Mutating a minibinder against a Uma2 family endonuclease

The target is a Uma2 family endonuclease from an unclassified Moorena, possibly just one domain of it.

Target sequence: MPRLPIYSRLGVPEIWCYDSGKLTIYLLQEGEYVEQAKSRVFPELPIQELPSLIERHRADGRRAIRRTVRDWARNYF

Starting binder sequence: NEEKKYYKKLKKEVEEAIEELEKSKKKSELVWLILLIILAAVDKAEDENDESALKQIKKFFSSGGLESLRQAAEGADKDDKEIILINQ

Here is the predicted structure of the unmutated complex.
Amino acid sequence: MPRLPIYSRLGVPEIWCYDSGKLTIYLLQEGEYVEQAKSRVFPELPIQELPSLIERHRADGRRAIRRTVRDWARNYF
Amino acid sequence: NEEKKYYKKLKKEVEEAIEELEKSKKKSELVWLILLIILAAVDKAEDENDESALKQIKKFFSSGGLESLRQAAEGADKDDKEIILINQ
């Protein structure tokens, strides 16, 4: 969060921040970042599901998560 | 054709990035997961000829999305804080 003013000056249109198990999307609107539920450039990315998938990776291992992600993509993309 | 060659090359580049992350001591679980999702999405969209999904993926990558993900992975912090800049 402390670098948002720097990114605003650089004109970065979209920022994803993963901090302490929480994923937040910020969109630059009139010089300020506004939190959003979806990515503007990749709306199909499952933002709300990513934190739980990361936690499951830590518990179950990468092979299991790879299967979960592949199954998810077959249903939604 | 040219479009099919593009996605084949894109998938190969994504697969290489995934392998690098899995071997790296500096690991970004977020970037790793996003790359897996992208790879699976490209495969599915090609199988179904879903041009809308492919266009979204192409738009993300034509704006430097893979480079943004690689840079975020290089700067990953062990304190569970990751920031990805999408310059599109």

Every structure, and every gain, loss or lack of change described here, is a computational estimate rather than a measurement.

Problem 1. In the starting template, L30 in binder helix 2 rests against target Y18, L23 and I54, and binder loop residue K81 against target D19. What do L30R and K81Y do together?

Solution. The pair is computed to be strongly unfavorable. No reliable pose emerges, so new contacts cannot be read. Burying a charge in a hydrophobic patch is a plausible cost, but either mutation could be responsible.

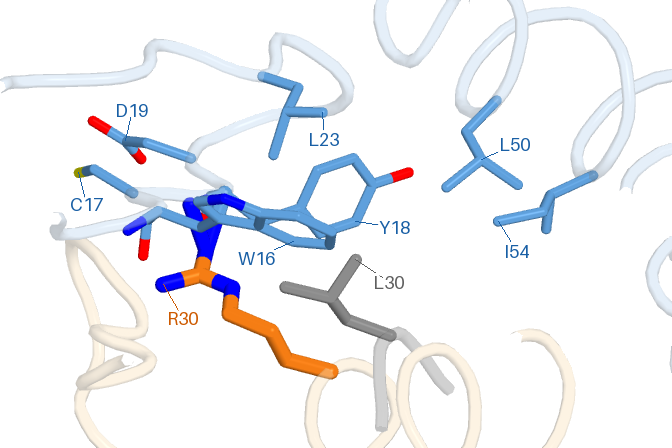
L30R near target Y18, L23 and I54, with the old side chain gray, the new one orange and target residues blue. Each close-up shows one of several predicted models, with close polar atoms joined by dashes; some don't hold up in repeat predictions, and the text doesn't count them.

Problem 2. W32, in binder helix 2, lies against target H57, R62 and I65. How does W32Y fare?

Solution. It is computed to be neutral. Tyrosine keeps only R62, suggesting that a smaller ring suffices.

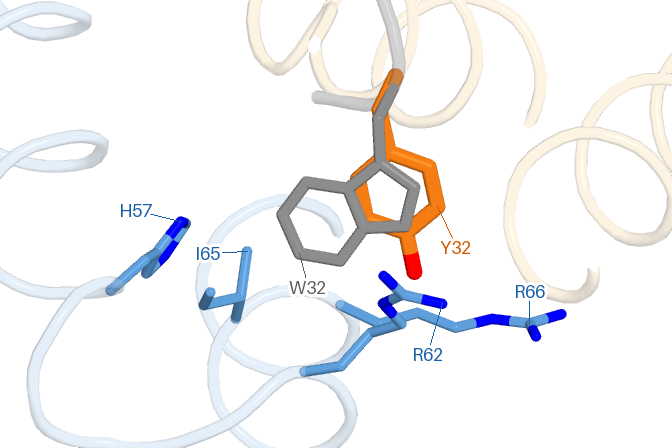
W32Y with target H57, R62, I65 and R66.

Problem 3. The binder's terminal Q88 grazes target P13, R40 and V41. What follows from Q88I?

Solution. The prediction hardly moves. Isoleucine settles against target V41, but packing at a chain end probably adds little.

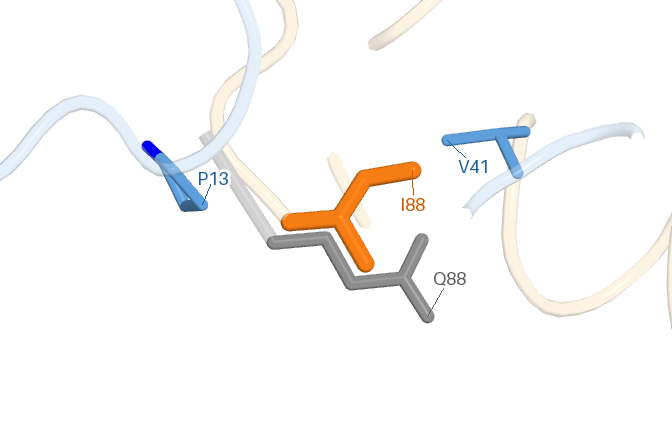
Q88I with target P13 and V41.

Problem 4. Q56, in binder helix 3, skims the target loop from V41 to E44. Does Q56V matter?

Solution. The computed effect is neutral. Valine meets target E44 and F77, while gains and losses elsewhere may cancel.

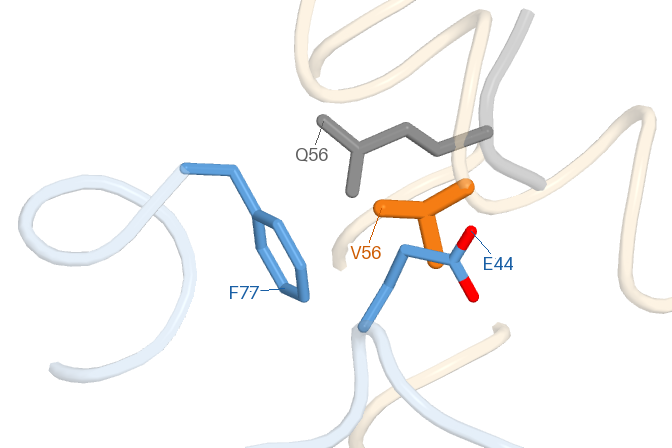
Q56V with target E44 and F77, the old binder laid onto the new pose.

Problem 5. E82, in the binder's strand, makes a backbone hydrogen bond to target Y18. What about E82N?

Solution. No real change is computed. Asparagine keeps the bond, which uses only main-chain atoms.

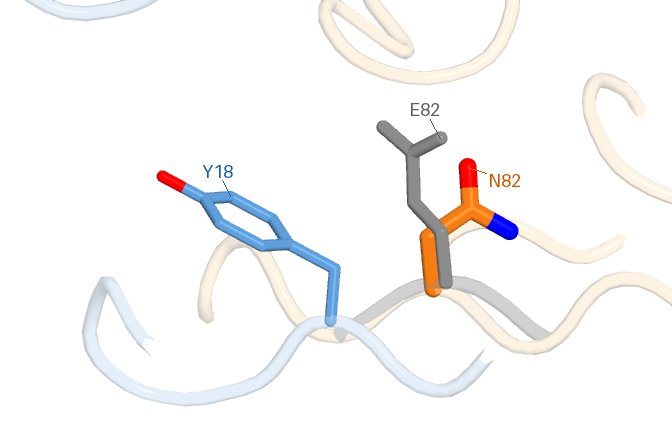
E82N with target Y18.

Problem 6. I37, in binder helix 2, contacts target L45, W72 and F77. Binder strand residue I86 pairs with the backbone of target E14 and leans on E14, W16 and V41. How do I37V and I86R fare?

Solution. Together they are computed to be unfavorable. Valine retains its partners and adds target V69, whereas arginine loses the backbone bond and only brushes target P13. Position 86 is the likelier cause, though neither mutation is tested alone.

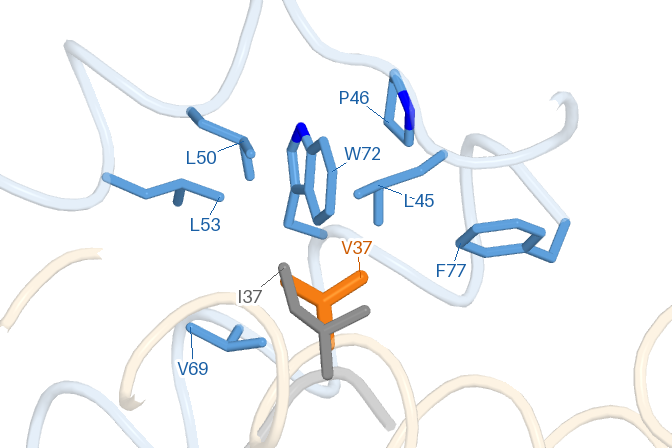
I37V among target L45, V69, W72 and F77.

Problem 7. E15, in binder helix 1, has no lasting target contact. What does E15K do?

Solution. This charge reversal is computed to be neutral, probably because lysine also stays clear of the target.

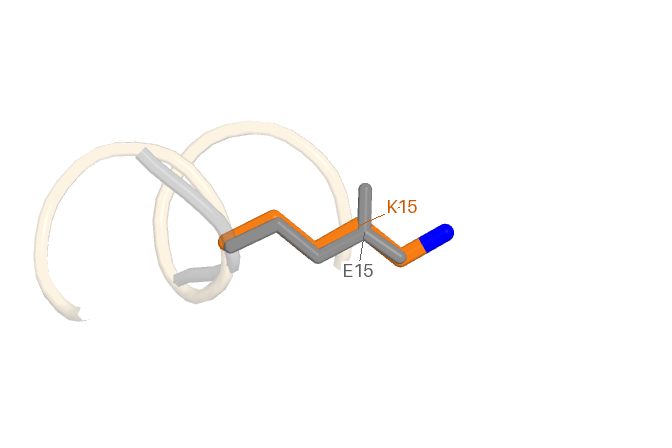
E15K, with no target residue close enough to draw.

Problem 8. A41, in binder helix 2, touches target F77. What comes of A41I?

Solution. The round is predicted to be a draw. Isoleucine also reaches target F42 and L45, but binder I37 loses target F77, so packing may simply be redistributed.

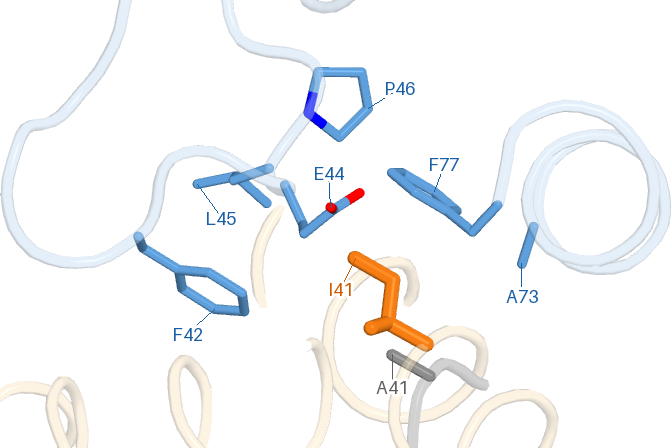
A41I with target F42, L45 and F77.

Problem 9. K44, in binder helix 2, lies along target R74 and F77 and hydrogen-bonds to the F77 backbone. How does K44D compare?

Solution. It is computed to be about level with the template. Aspartate scarcely reaches target R74, so the lysine's contacts seem dispensable.

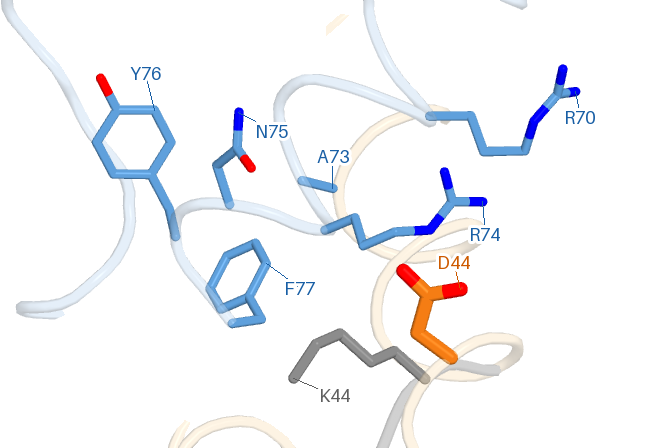
K44D near target R74 and F77.

Problem 10. Binder loop residue K27 sits near the like charge of target R62. What is the effect of K27M?

Solution. Essentially none is computed. Methionine removes the charge and packs against R62, suggesting the repulsion was mild.

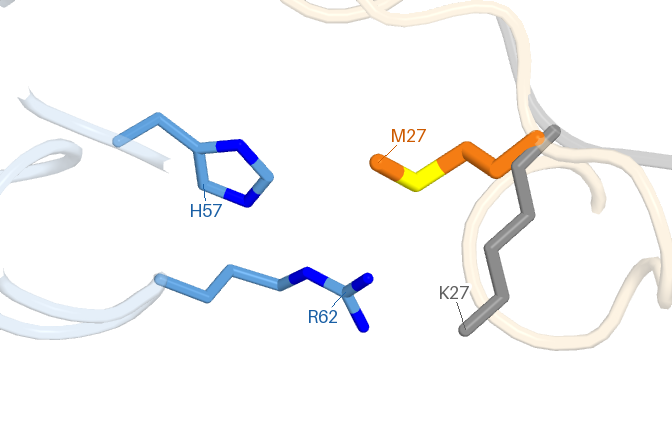
K27M with target H57 and R62.

Problem 11. D80, in the loop before the binder's strand, forms a backbone hydrogen bond with target S20. What does D80G do?

Solution. It is computed to be favorable, and D80G joins the template. Glycine makes no steady target contact, so contacts do not explain the gain. Its flexibility may ease the approach into the strand.

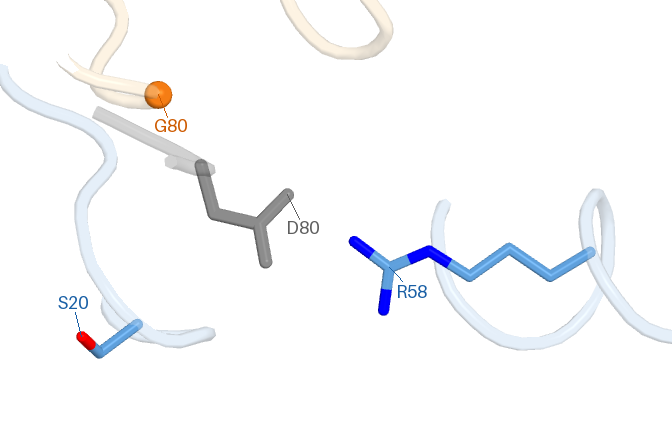
D80G with target S20 and R58.

Problem 12. L36, in binder helix 2, touches target R66 and V69. How does L36I fare?

Solution. The swap is computed to be neutral. Isoleucine keeps both partners, as might be expected of a similar hydrophobe.

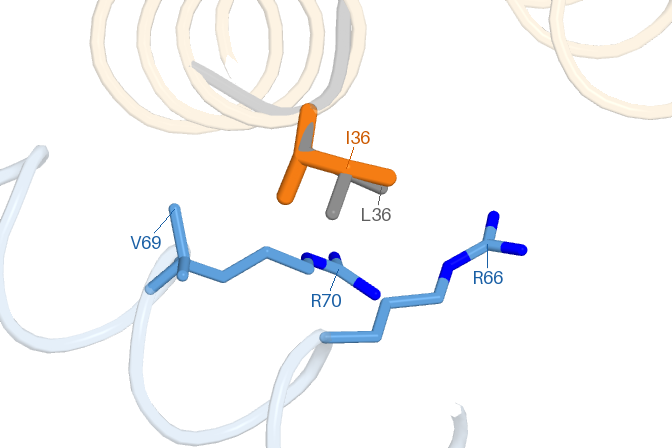
L36I with target R66, V69 and R70.

Problem 13. Binder E82 and I84 pair with the backbones of target Y18 and W16, respectively, and I84 also packs against W16. What happens with E82R and I84F?

Solution. The outcome is computed to be strongly unfavorable. Those contacts survive, but arginine lies near the like-charged target R58, and binder helix 2 loses packing against target L50, I54 and R58. Repulsion, crowding by the ring, or both could be responsible.

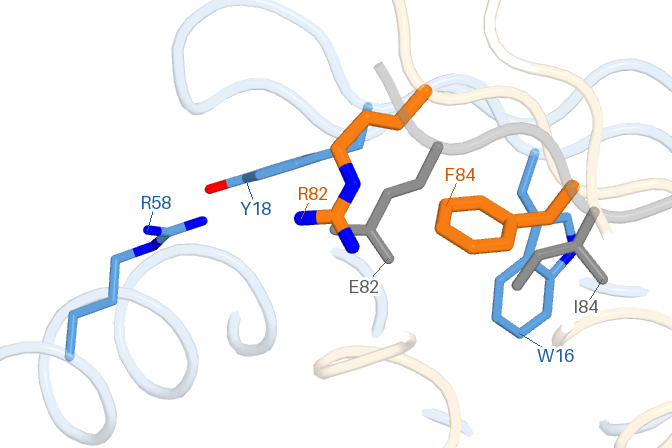
I84F and E82R with target W16, Y18 and R58.

Problem 14. In the current template, binder K81 both touches target D19 and forms a salt bridge with it. What does K81L do?

Solution. This mutation is computed to be unfavorable. Leucine still touches D19 but cannot pair with its charge, and the bridges from binder D47 and E48 to target R74 also vanish. Lost charge pairing is the likely reason, and may have contributed with K81Y in round 1.

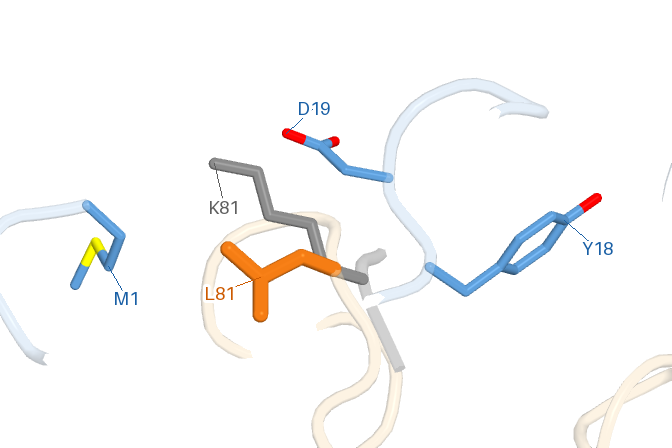
K81L with target M1, Y18 and D19.

Problem 15. Binder K44 still contacts target R74 and F77, including the backbone of F77. What about K44M?

Solution. A neutral effect is computed. Methionine keeps only the packing against R74. Together with K44D, this suggests a tolerant position.

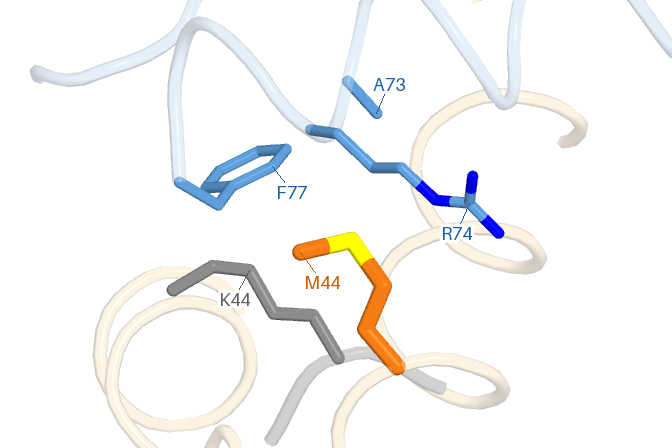
K44M with target A73, R74 and F77.

Problem 16. Binder strand residue I83 rests on target M1 and Y7, while binder Q88 skims target P13, R40 and V41. How do I83Y and Q88V fare?

Solution. The combination is computed to be unfavorable. Tyrosine contacts target R3, Y7 and C17; valine packs against target V41 and hydrogen-bonds to R40 through the backbone. These contacts do not explain the decline. Since Q88I was neutral, the bulky tyrosine is a suspect, but it is not tested alone.

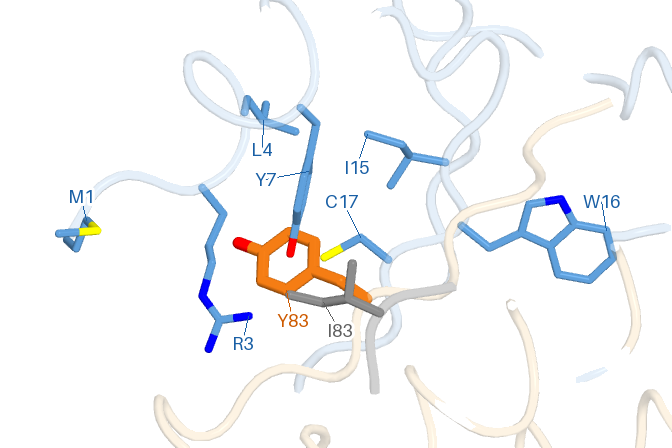
I83Y with target M1, R3, Y7 and C17.

Problem 17. Binder E82 and I86 pair with the backbones of target Y18 and E14, respectively, and I86 also lies against E14 and W16. What follows from E82Y and I86N?

Solution. They are computed to be strongly unfavorable. The pose shifts: tyrosine moves onto target Y7 and I15, asparagine has no steady contact, and binder I84 loses its backbone bond to target W16. The strand pairing appears to come apart, through either mutation or both.

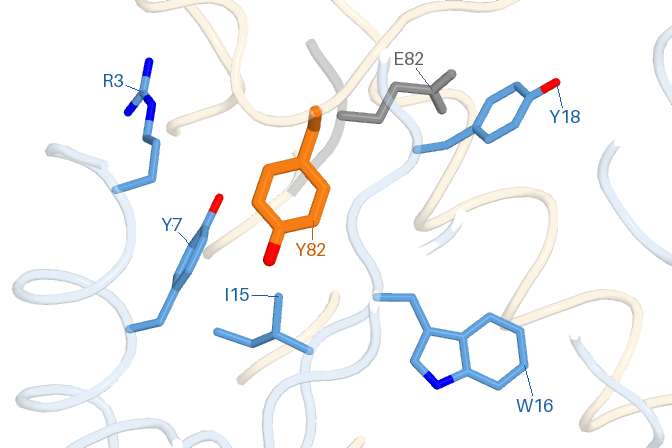
E82Y with target Y7, I15 and Y18.

Problem 18. Binder I37 nestles among target L45, W72, A73 and F77, and binder strand residue L85 against target Y7, V12 and I15. What do I37A and L85P do?

Solution. The computed result is unfavorable. Alanine hardly reaches its neighbors, and proline keeps only target Y7. Either could be costly: alanine probably leaves a cavity, and proline, lacking a backbone NH, suits strands poorly.

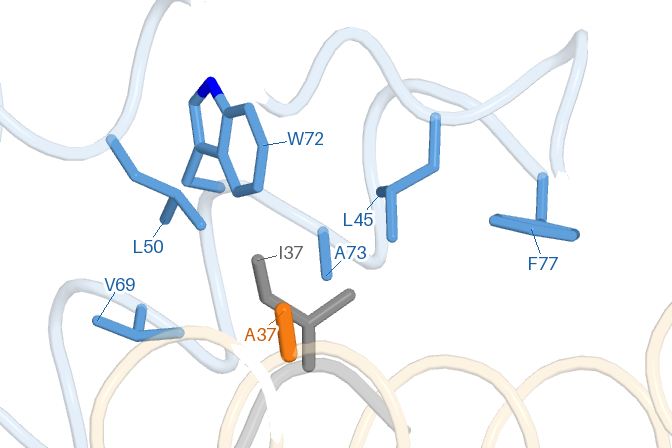
I37A among target L45, W72, A73 and F77.

Problem 19. D43, in binder helix 2, is only lightly in touch with target R70 and R74. Binder I86 pairs with target E14 and packs against E14 and W16. How do D43E and I86F fare?

Solution. This pair is computed to be strongly favorable, and both enter the template. The longer glutamate forms a salt bridge with target R70. Phenylalanine keeps the backbone bond and packing while also reaching target V41. Better charge pairing and fuller hydrophobic coverage may both contribute; their shares are unknown.

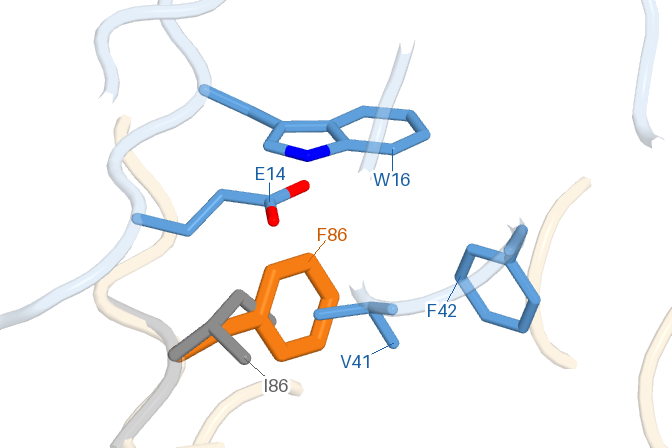
I86F with target E14, W16, V41 and F42.

The best design overall carries D43E, D80G and I86F, and is computed to be strongly favorable relative to the start, with a confidently predicted interface.

Final binder sequence: NEEKKYYKKLKKEVEEAIEELEKSKKKSELVWLILLIILAAVEKAEDENDESALKQIKKFFSSGGLESLRQAAEGADKDGKEIILFNQ

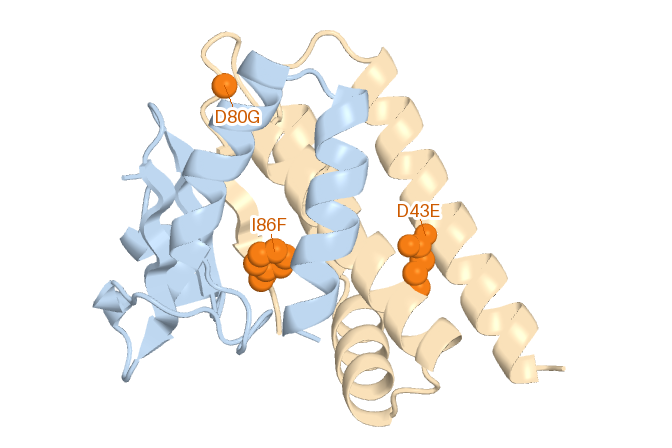
The final complex, with the target pale blue, the binder pale orange and side chains that differ from the start as orange spheres.

What does this target want? The predictions favor a helix and a strand acting together. On binder helix 2, hydrophobic L30, L33, I34, I37 and I38 cover the surface formed by target W16, Y18, F42, L45, L50, I54, W72 and F77, with an aromatic residue at binder 32 beside target R62. Binder acids E22, E29, E43, D47 and E48 face target arginines 58, 62, 66, 70 and 74.

The binder strand pairs through positions 82, 84 and 86 with target Y18, W16 and E14. The favored version has aliphatic side chains at 83 to 85 and phenylalanine at 86, preceded by glycine at 80 and by lysine at 81 for target D19. Binder positions 15, 27, 36, 41, 44, 56 and 88 tolerate the single mutations tried.

The predictions argue against removing the charge at binder 81. More tentatively, since these come from paired mutations, they discourage arginine at 30, smaller residues at 37, bulky replacements at 82 to 84, proline at 85 and polar side chains at 86.